Designing an antibody against a NIPSNAP protein

A lysine, long and positively charged, stood on a helix of the target surface, with glutamines and alanines nearby. The target was a NIPSNAP protein from Pseudomonadota, possibly just one domain, and the binder an antibody Fv.

Target: MSNSLWIHYARPRPHWYRLSETERREKQARWDQLAKQAIQAGAARIGVYHIRGQHDFQTVELWHFPDAEAAFAHWANLTAAAYNEWFAFSNNIGLPLENSAYEHAGS

Starting design: VH: EVKLDETGGGLVQPGRPMKLSCVASGFTYPPPIYNWVRQSPEKGLEWVAQIFQDSYSQETYYSDSVKGRFTISRDDSKSSVYLQMNNLRVEDMGIYYCTGLEGSVYYWGQGTSVTVSS VL: DVVMTQTPLSLPVSLGDQASISCRSSQSPLSDLPNGILRWYLQKPGQSPKVLIYKASNLFSGVPDRFSGSGSGTDFTLKISRVEAEDLGVYFCSQSFDDVWTFGGGTKLEIK

All structures and binding outcomes here were computational estimates, and none was measured. Numbering runs sequentially along each chain; antibody residues are marked heavy or light, and all others are the target's. Each mutant was made from and compared with the current lead, initially the starting design.

Heavy Pro32Leu/Leu101Met was less likely to bind, by the model. Neither the start nor this mutant, altered in CDR-H1 and CDR-H3, could be placed reliably on the target, so no contacts explained the difference.

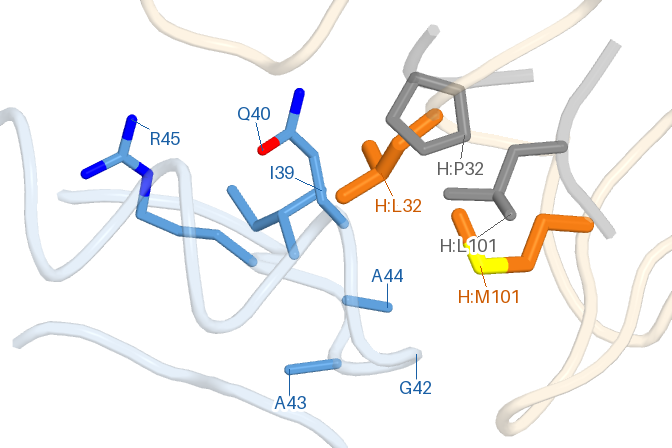
Heavy Pro32Leu/Leu101Met near target Ile39, Gln40 and Ala44, with old side chains gray, new ones orange and target residues blue. The close-ups each come from a single predicted structure, whose polar contacts are dashed; the description keeps to bonds found in a majority of the models.

Heavy Phe52Asp was expected to hurt. It replaced an aromatic ring in CDR-H2 with a small acid, and the binding position remained uncertain.

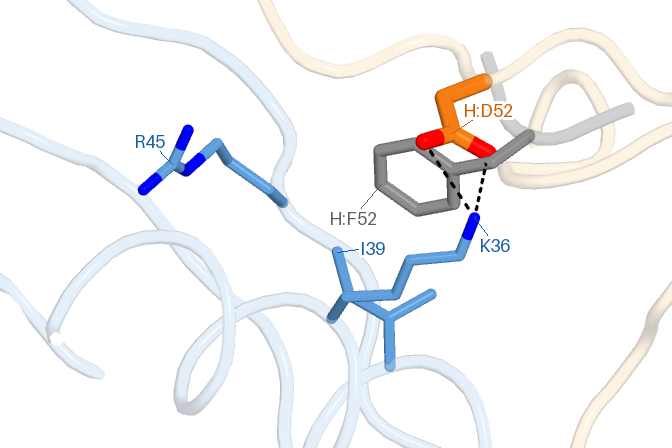
Heavy Phe52Asp with target Lys36, Ile39 and Arg45.

Heavy Phe52Leu also weakened the modelled interaction. Keeping the position hydrophobic was apparently not enough, though there was still no dependable complex to inspect.

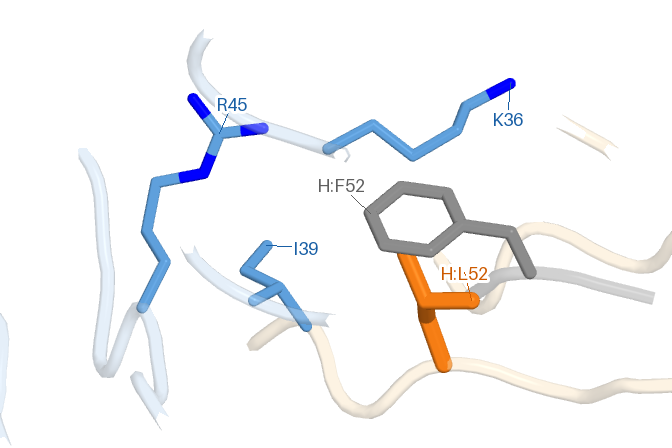
Heavy Phe52Leu with target Lys36, Ile39 and Arg45.

Heavy Ser55Ile/light Leu33Tyr was more likely to bind, by the model, and became the current lead. A defined interface appeared. Heavy Ile55 in CDR-H2 lay against target Arg45, while light Tyr33 in CDR-L1 covered Gln37, Ala38 and Ala41 and hydrogen-bonded to the His74 backbone. Alanines leave room for a broad ring, which probably suited tyrosine, but either change could have driven the gain.

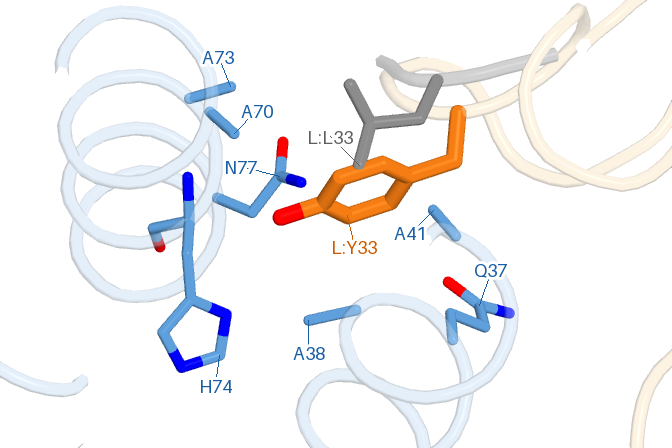
Light Leu33Tyr with target Gln37, Ala38, Ala41 and His74.

Heavy Thr28Asp/light Ser96Gly made no clear difference to predicted binding and was dropped. Neither position had held the target, and heavy Asp28 only grazed Met1. A new salt bridge from heavy Glu59 to Lys36 was perhaps offset by contacts lost at Ile46 and Asn77.

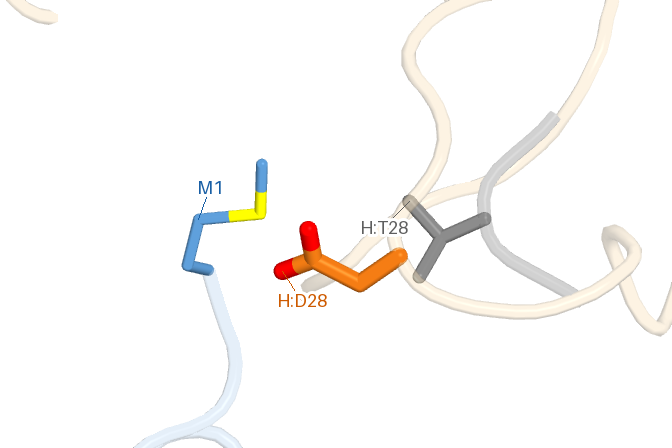
Heavy Thr28Asp with target Met1.

Heavy Tyr29Glu/Tyr106His/light Gly36Val left the modelled interaction about the same, so the lead stayed. Heavy Tyr29 had touched Ile46 and hydrogen-bonded to His64, whereas none of the new residues made lasting contact. The contacts did not explain why that loss was tolerated.

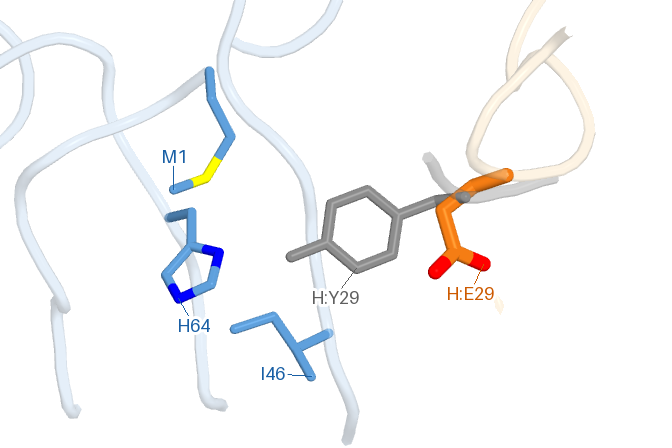
Heavy Tyr29Glu with target Met1, Ile46 and His64.

Heavy Ser104Ile was expected neither to help nor to hurt, and was not kept. This CDR-H3 position exchanged a hydrogen bond to the Ala41 backbone for nonpolar contact with the same residue, and light Arg39 lost its bond to the Gln40 backbone. The trade seemed roughly even.

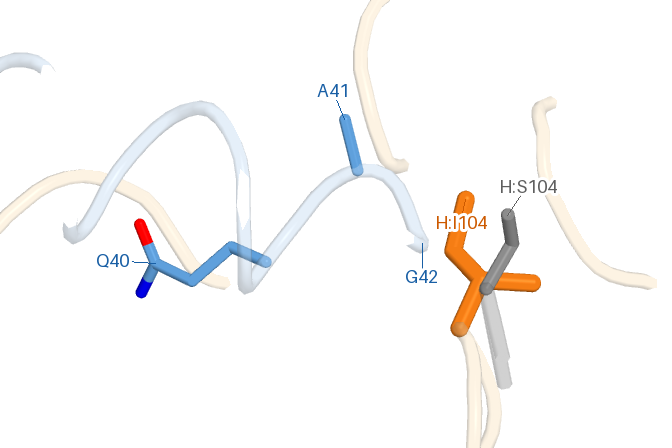
Heavy Ser104Ile with target Gln40, Ala41 and Gly42.

Light Asp32Val/Ile37Leu made the modelled interaction much stronger and became the current lead. Light Asp32 had rested against Asn77; valine kept that contact, added Leu34 and hydrogen-bonded through its backbone to Gln37. Light Leu37 met Gln40 as isoleucine had, and light Lys55 gained a bond to the Ala41 backbone. Replacing a charge near a target leucine plausibly helped, though the changes were not separated.

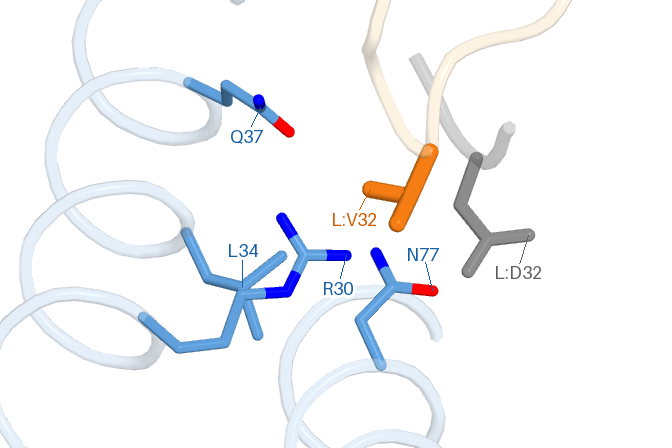
Light Asp32Val with target Leu34, Gln37 and Asn77.

Heavy Gly103Leu was expected to help and was carried forward. Glycine had merely brushed Ile39, Gln40 and Gly42, but leucine reached Met1 and Asn3, probably burying more surface at the target's N-terminus. Heavy Glu59 and Tyr61 also replaced heavy Gln50 as partners of Lys36.

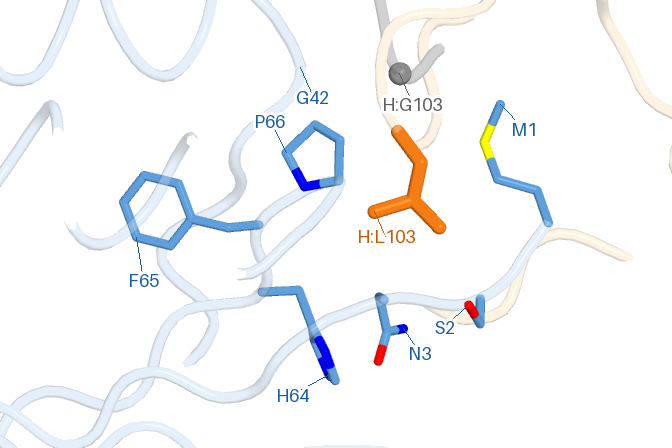
Heavy Gly103Leu with target Met1, Asn3 and Gly42.

Heavy Phe52Tyr was much less likely to bind, by the model. Both rings lay against Lys36 and Ile39, but the heavy Glu59 salt bridge disappeared, as did contacts from heavy Tyr29 to Ala44 and heavy Val105 to Met1. In this setting, the added hydroxyl may have unsettled the surrounding fit.

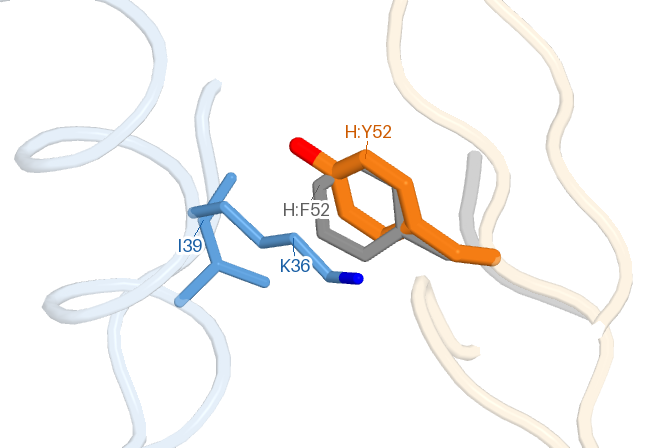
Heavy Phe52Tyr with target Lys36 and Ile39.

Heavy Phe52Tyr/Leu103Gly/light Tyr33Leu greatly weakened the modelled interaction. Heavy Tyr52 kept the ring's contacts, but heavy Gly103 no longer reached Met1 or Asn3, and light Leu33 held Gln37 without the two alanines. The antibody shifted and lost the heavy Glu59 salt bridge. Since heavy Phe52Tyr was costly alone, the reversions' share was unclear.

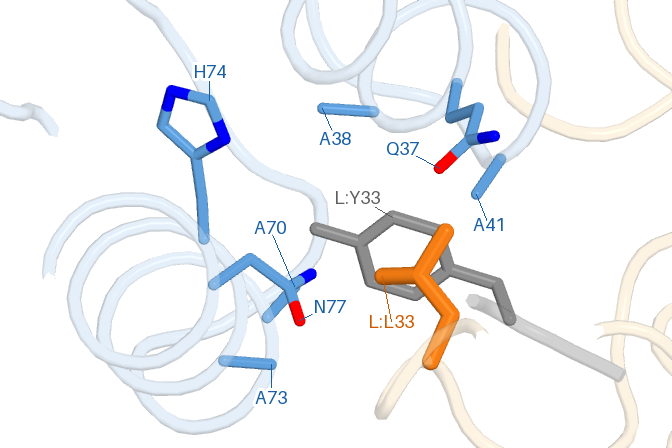
Light Tyr33Leu with target Gln37, Ala38 and Ala41.

Heavy Phe52Tyr/light Pro34Ala was expected to hurt badly. Light position 34 had no lasting contact as either residue, and heavy Tyr52 again met Lys36 and Ile39. Only the contact from heavy Tyr29 to Ala44 went, which hardly explained so large a drop.

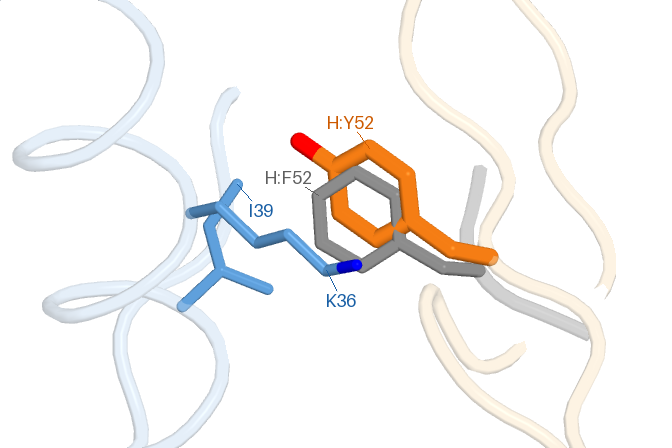
Heavy Phe52Tyr with target Lys36 and Ile39.

Heavy Pro32Ile/Leu103Tyr was far less likely to bind, by the model. Heavy Pro32 had sat against Ile39 and Ala44, and heavy Leu103 against Met1 and Asn3; now the antibody had no reliable placement. Losing proline's rigidity or crowding in a larger ring could each have been responsible.

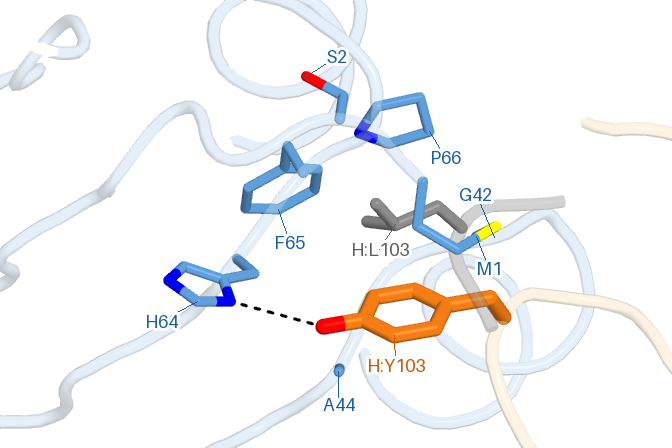
Heavy Leu103Tyr with target Met1, Gly42, His64 and Pro66.

Light Val32Ala/Tyr33Ala made the modelled interaction much weaker. The original pair had spanned Leu34, Gln37, Ala38, Ala41 and Asn77, whereas the alanines left only a glancing touch on Gln37. Methyl groups were probably too short to cover this helical surface.

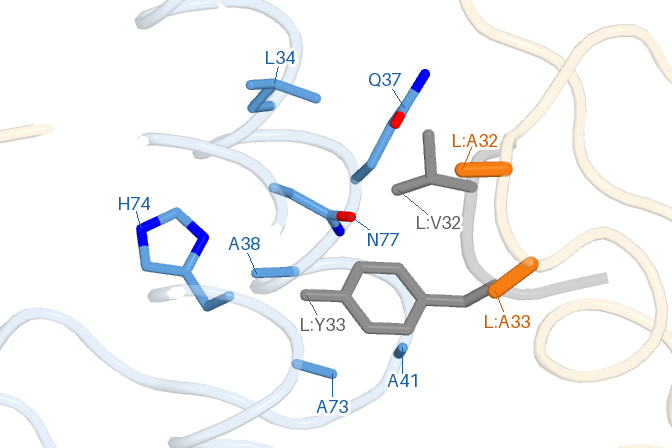
Light Val32Ala/Tyr33Ala with target Leu34, Gln37, Ala38 and Asn77.

Heavy Leu101Ile/Leu103Lys was expected to hurt. Heavy Ile101 kept the Gln40 contact, but heavy Lys103 only skimmed Met1, Asn3 and Gly42, suggesting that a flexible, charged chain filled leucine's place poorly. The antibody also moved, bringing heavy Asp54 near the like-charged target Asp32.

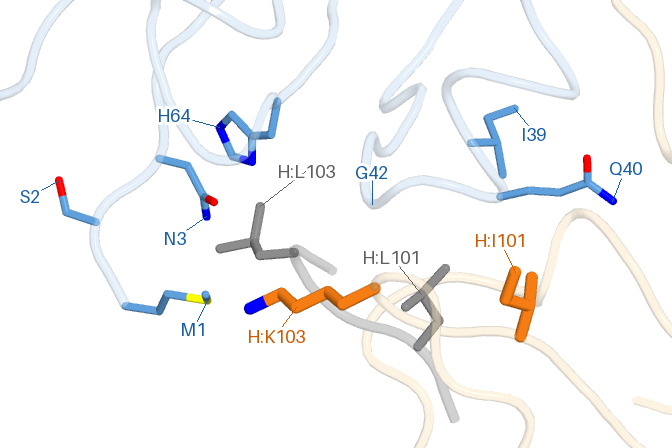
Heavy Leu101Ile/Leu103Lys with target Met1, Asn3, Gln40 and Gly42.

Heavy Phe52Tyr/Tyr106Asp/light Gly36Tyr strengthened the modelled interaction and became the current lead. Where light Gly36 had grazed Ala41, tyrosine covered Ala41, Pro66, Asp67 and Ala70 and hydrogen-bonded to Asp67, although light Val32 lost its hold on Leu34 and Gln37. Heavy Tyr52 kept the same partners, and heavy position 106 stayed out of contact. The new light-chain ring was the likeliest source of the gain, though it was not tested alone. Notably, a change predicted to be harmful by itself was carried along.

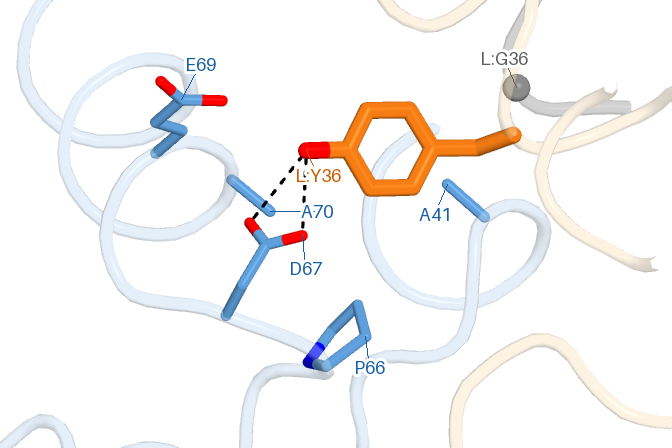
Light Gly36Tyr with target Ala41, Pro66, Asp67 and Ala70.

Heavy Glu102Gln/light Tyr33His/Tyr54Phe was less likely to bind, by the model. Heavy Gln102 still grazed Met1, and light Phe54, in the framework, still lay against it. Light His33, however, lost all of tyrosine's contacts, which by now included Ala70 and Ala73, along with the bond to the His74 backbone. The smaller, more polar ring was the probable cause.

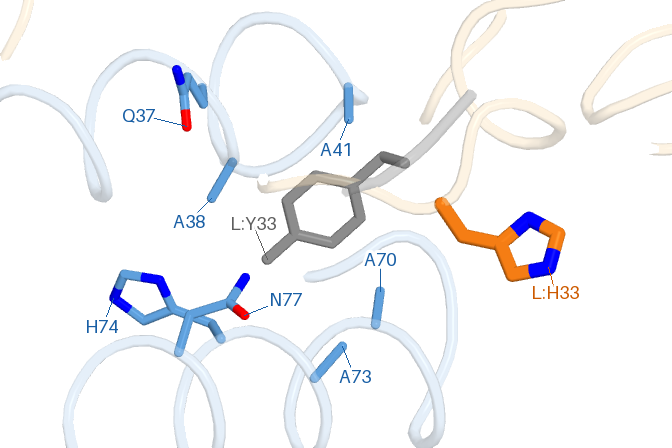
Light Tyr33His with target Gln37, Ala38, Ala70 and His74.

Heavy Tyr29Ala/light Tyr36Phe was expected to hurt severely. Heavy Ala29 gave up Ala44, Ile46 and His64. Light Phe36 retained Ala41 and Ala70 but lost Pro66 and Asp67, having no hydroxyl to offer the acid. The antibody shifted, and heavy Glu59 and Tyr61 released Lys36. Because heavy Tyr29 had been replaceable in an earlier lead, the missing hydroxyl was a reasonable but unproven suspect.

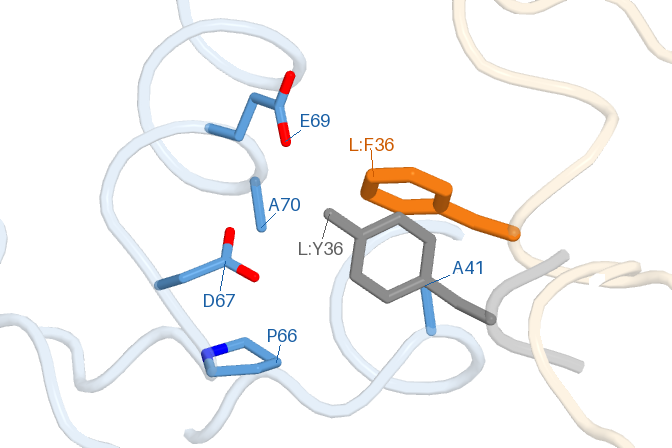
Light Tyr36Phe with target Ala41, Pro66, Asp67 and Ala70.

The best design overall carried heavy Phe52Tyr/Ser55Ile/Gly103Leu/Tyr106Asp and light Asp32Val/Leu33Tyr/Gly36Tyr/Ile37Leu. It had a confidently predicted interface and was far more likely to bind than the start, by the model.

Final design: VH: EVKLDETGGGLVQPGRPMKLSCVASGFTYPPPIYNWVRQSPEKGLEWVAQIYQDIYSQETYYSDSVKGRFTISRDDSKSSVYLQMNNLRVEDMGIYYCTGLELSVDYWGQGTSVTVSS VL: DVVMTQTPLSLPVSLGDQASISCRSSQSPLSVYPNYLLRWYLQKPGQSPKVLIYKASNLFSGVPDRFSGSGSGTDFTLKISRVEAEDLGVYFCSQSFDDVWTFGGGTKLEIK

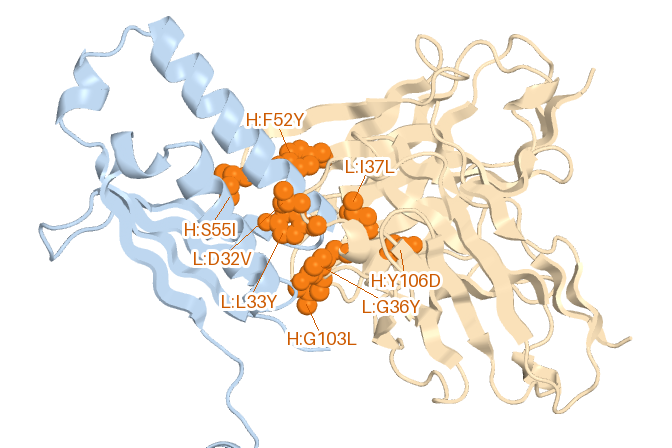
The whole final complex, with the target pale blue, the binder pale orange and side chains that differ from the start as orange spheres.

The predictions favored large, uncharged side chains over the target's alanine-rich helices: tyrosine at light 33, reaching the His74 backbone, and at light 36, bonding to Asp67, with valine at light 32 beside them. On the heavy chain they favored leucine at 103 against Met1, Asn3 and Pro66, isoleucine at 55 along the Arg45 strand, and keeping Tyr29 and Pro32 near Ala44. Heavy 52 suited a ring against Lys36 and Ile39, with tyrosine succeeding only in combination. Complementary charges completed the interface: heavy Glu59 and light Asp99 with Lys36, heavy Asp54 with Arg45, and light Lys55 with Asp67.

The predictions disfavored designs that shrank light 32 or 33, removed the hydroxyl at light 36, or put glycine, lysine or tyrosine at heavy 103. Most of those changes came in groups, so their individual costs remained inferences.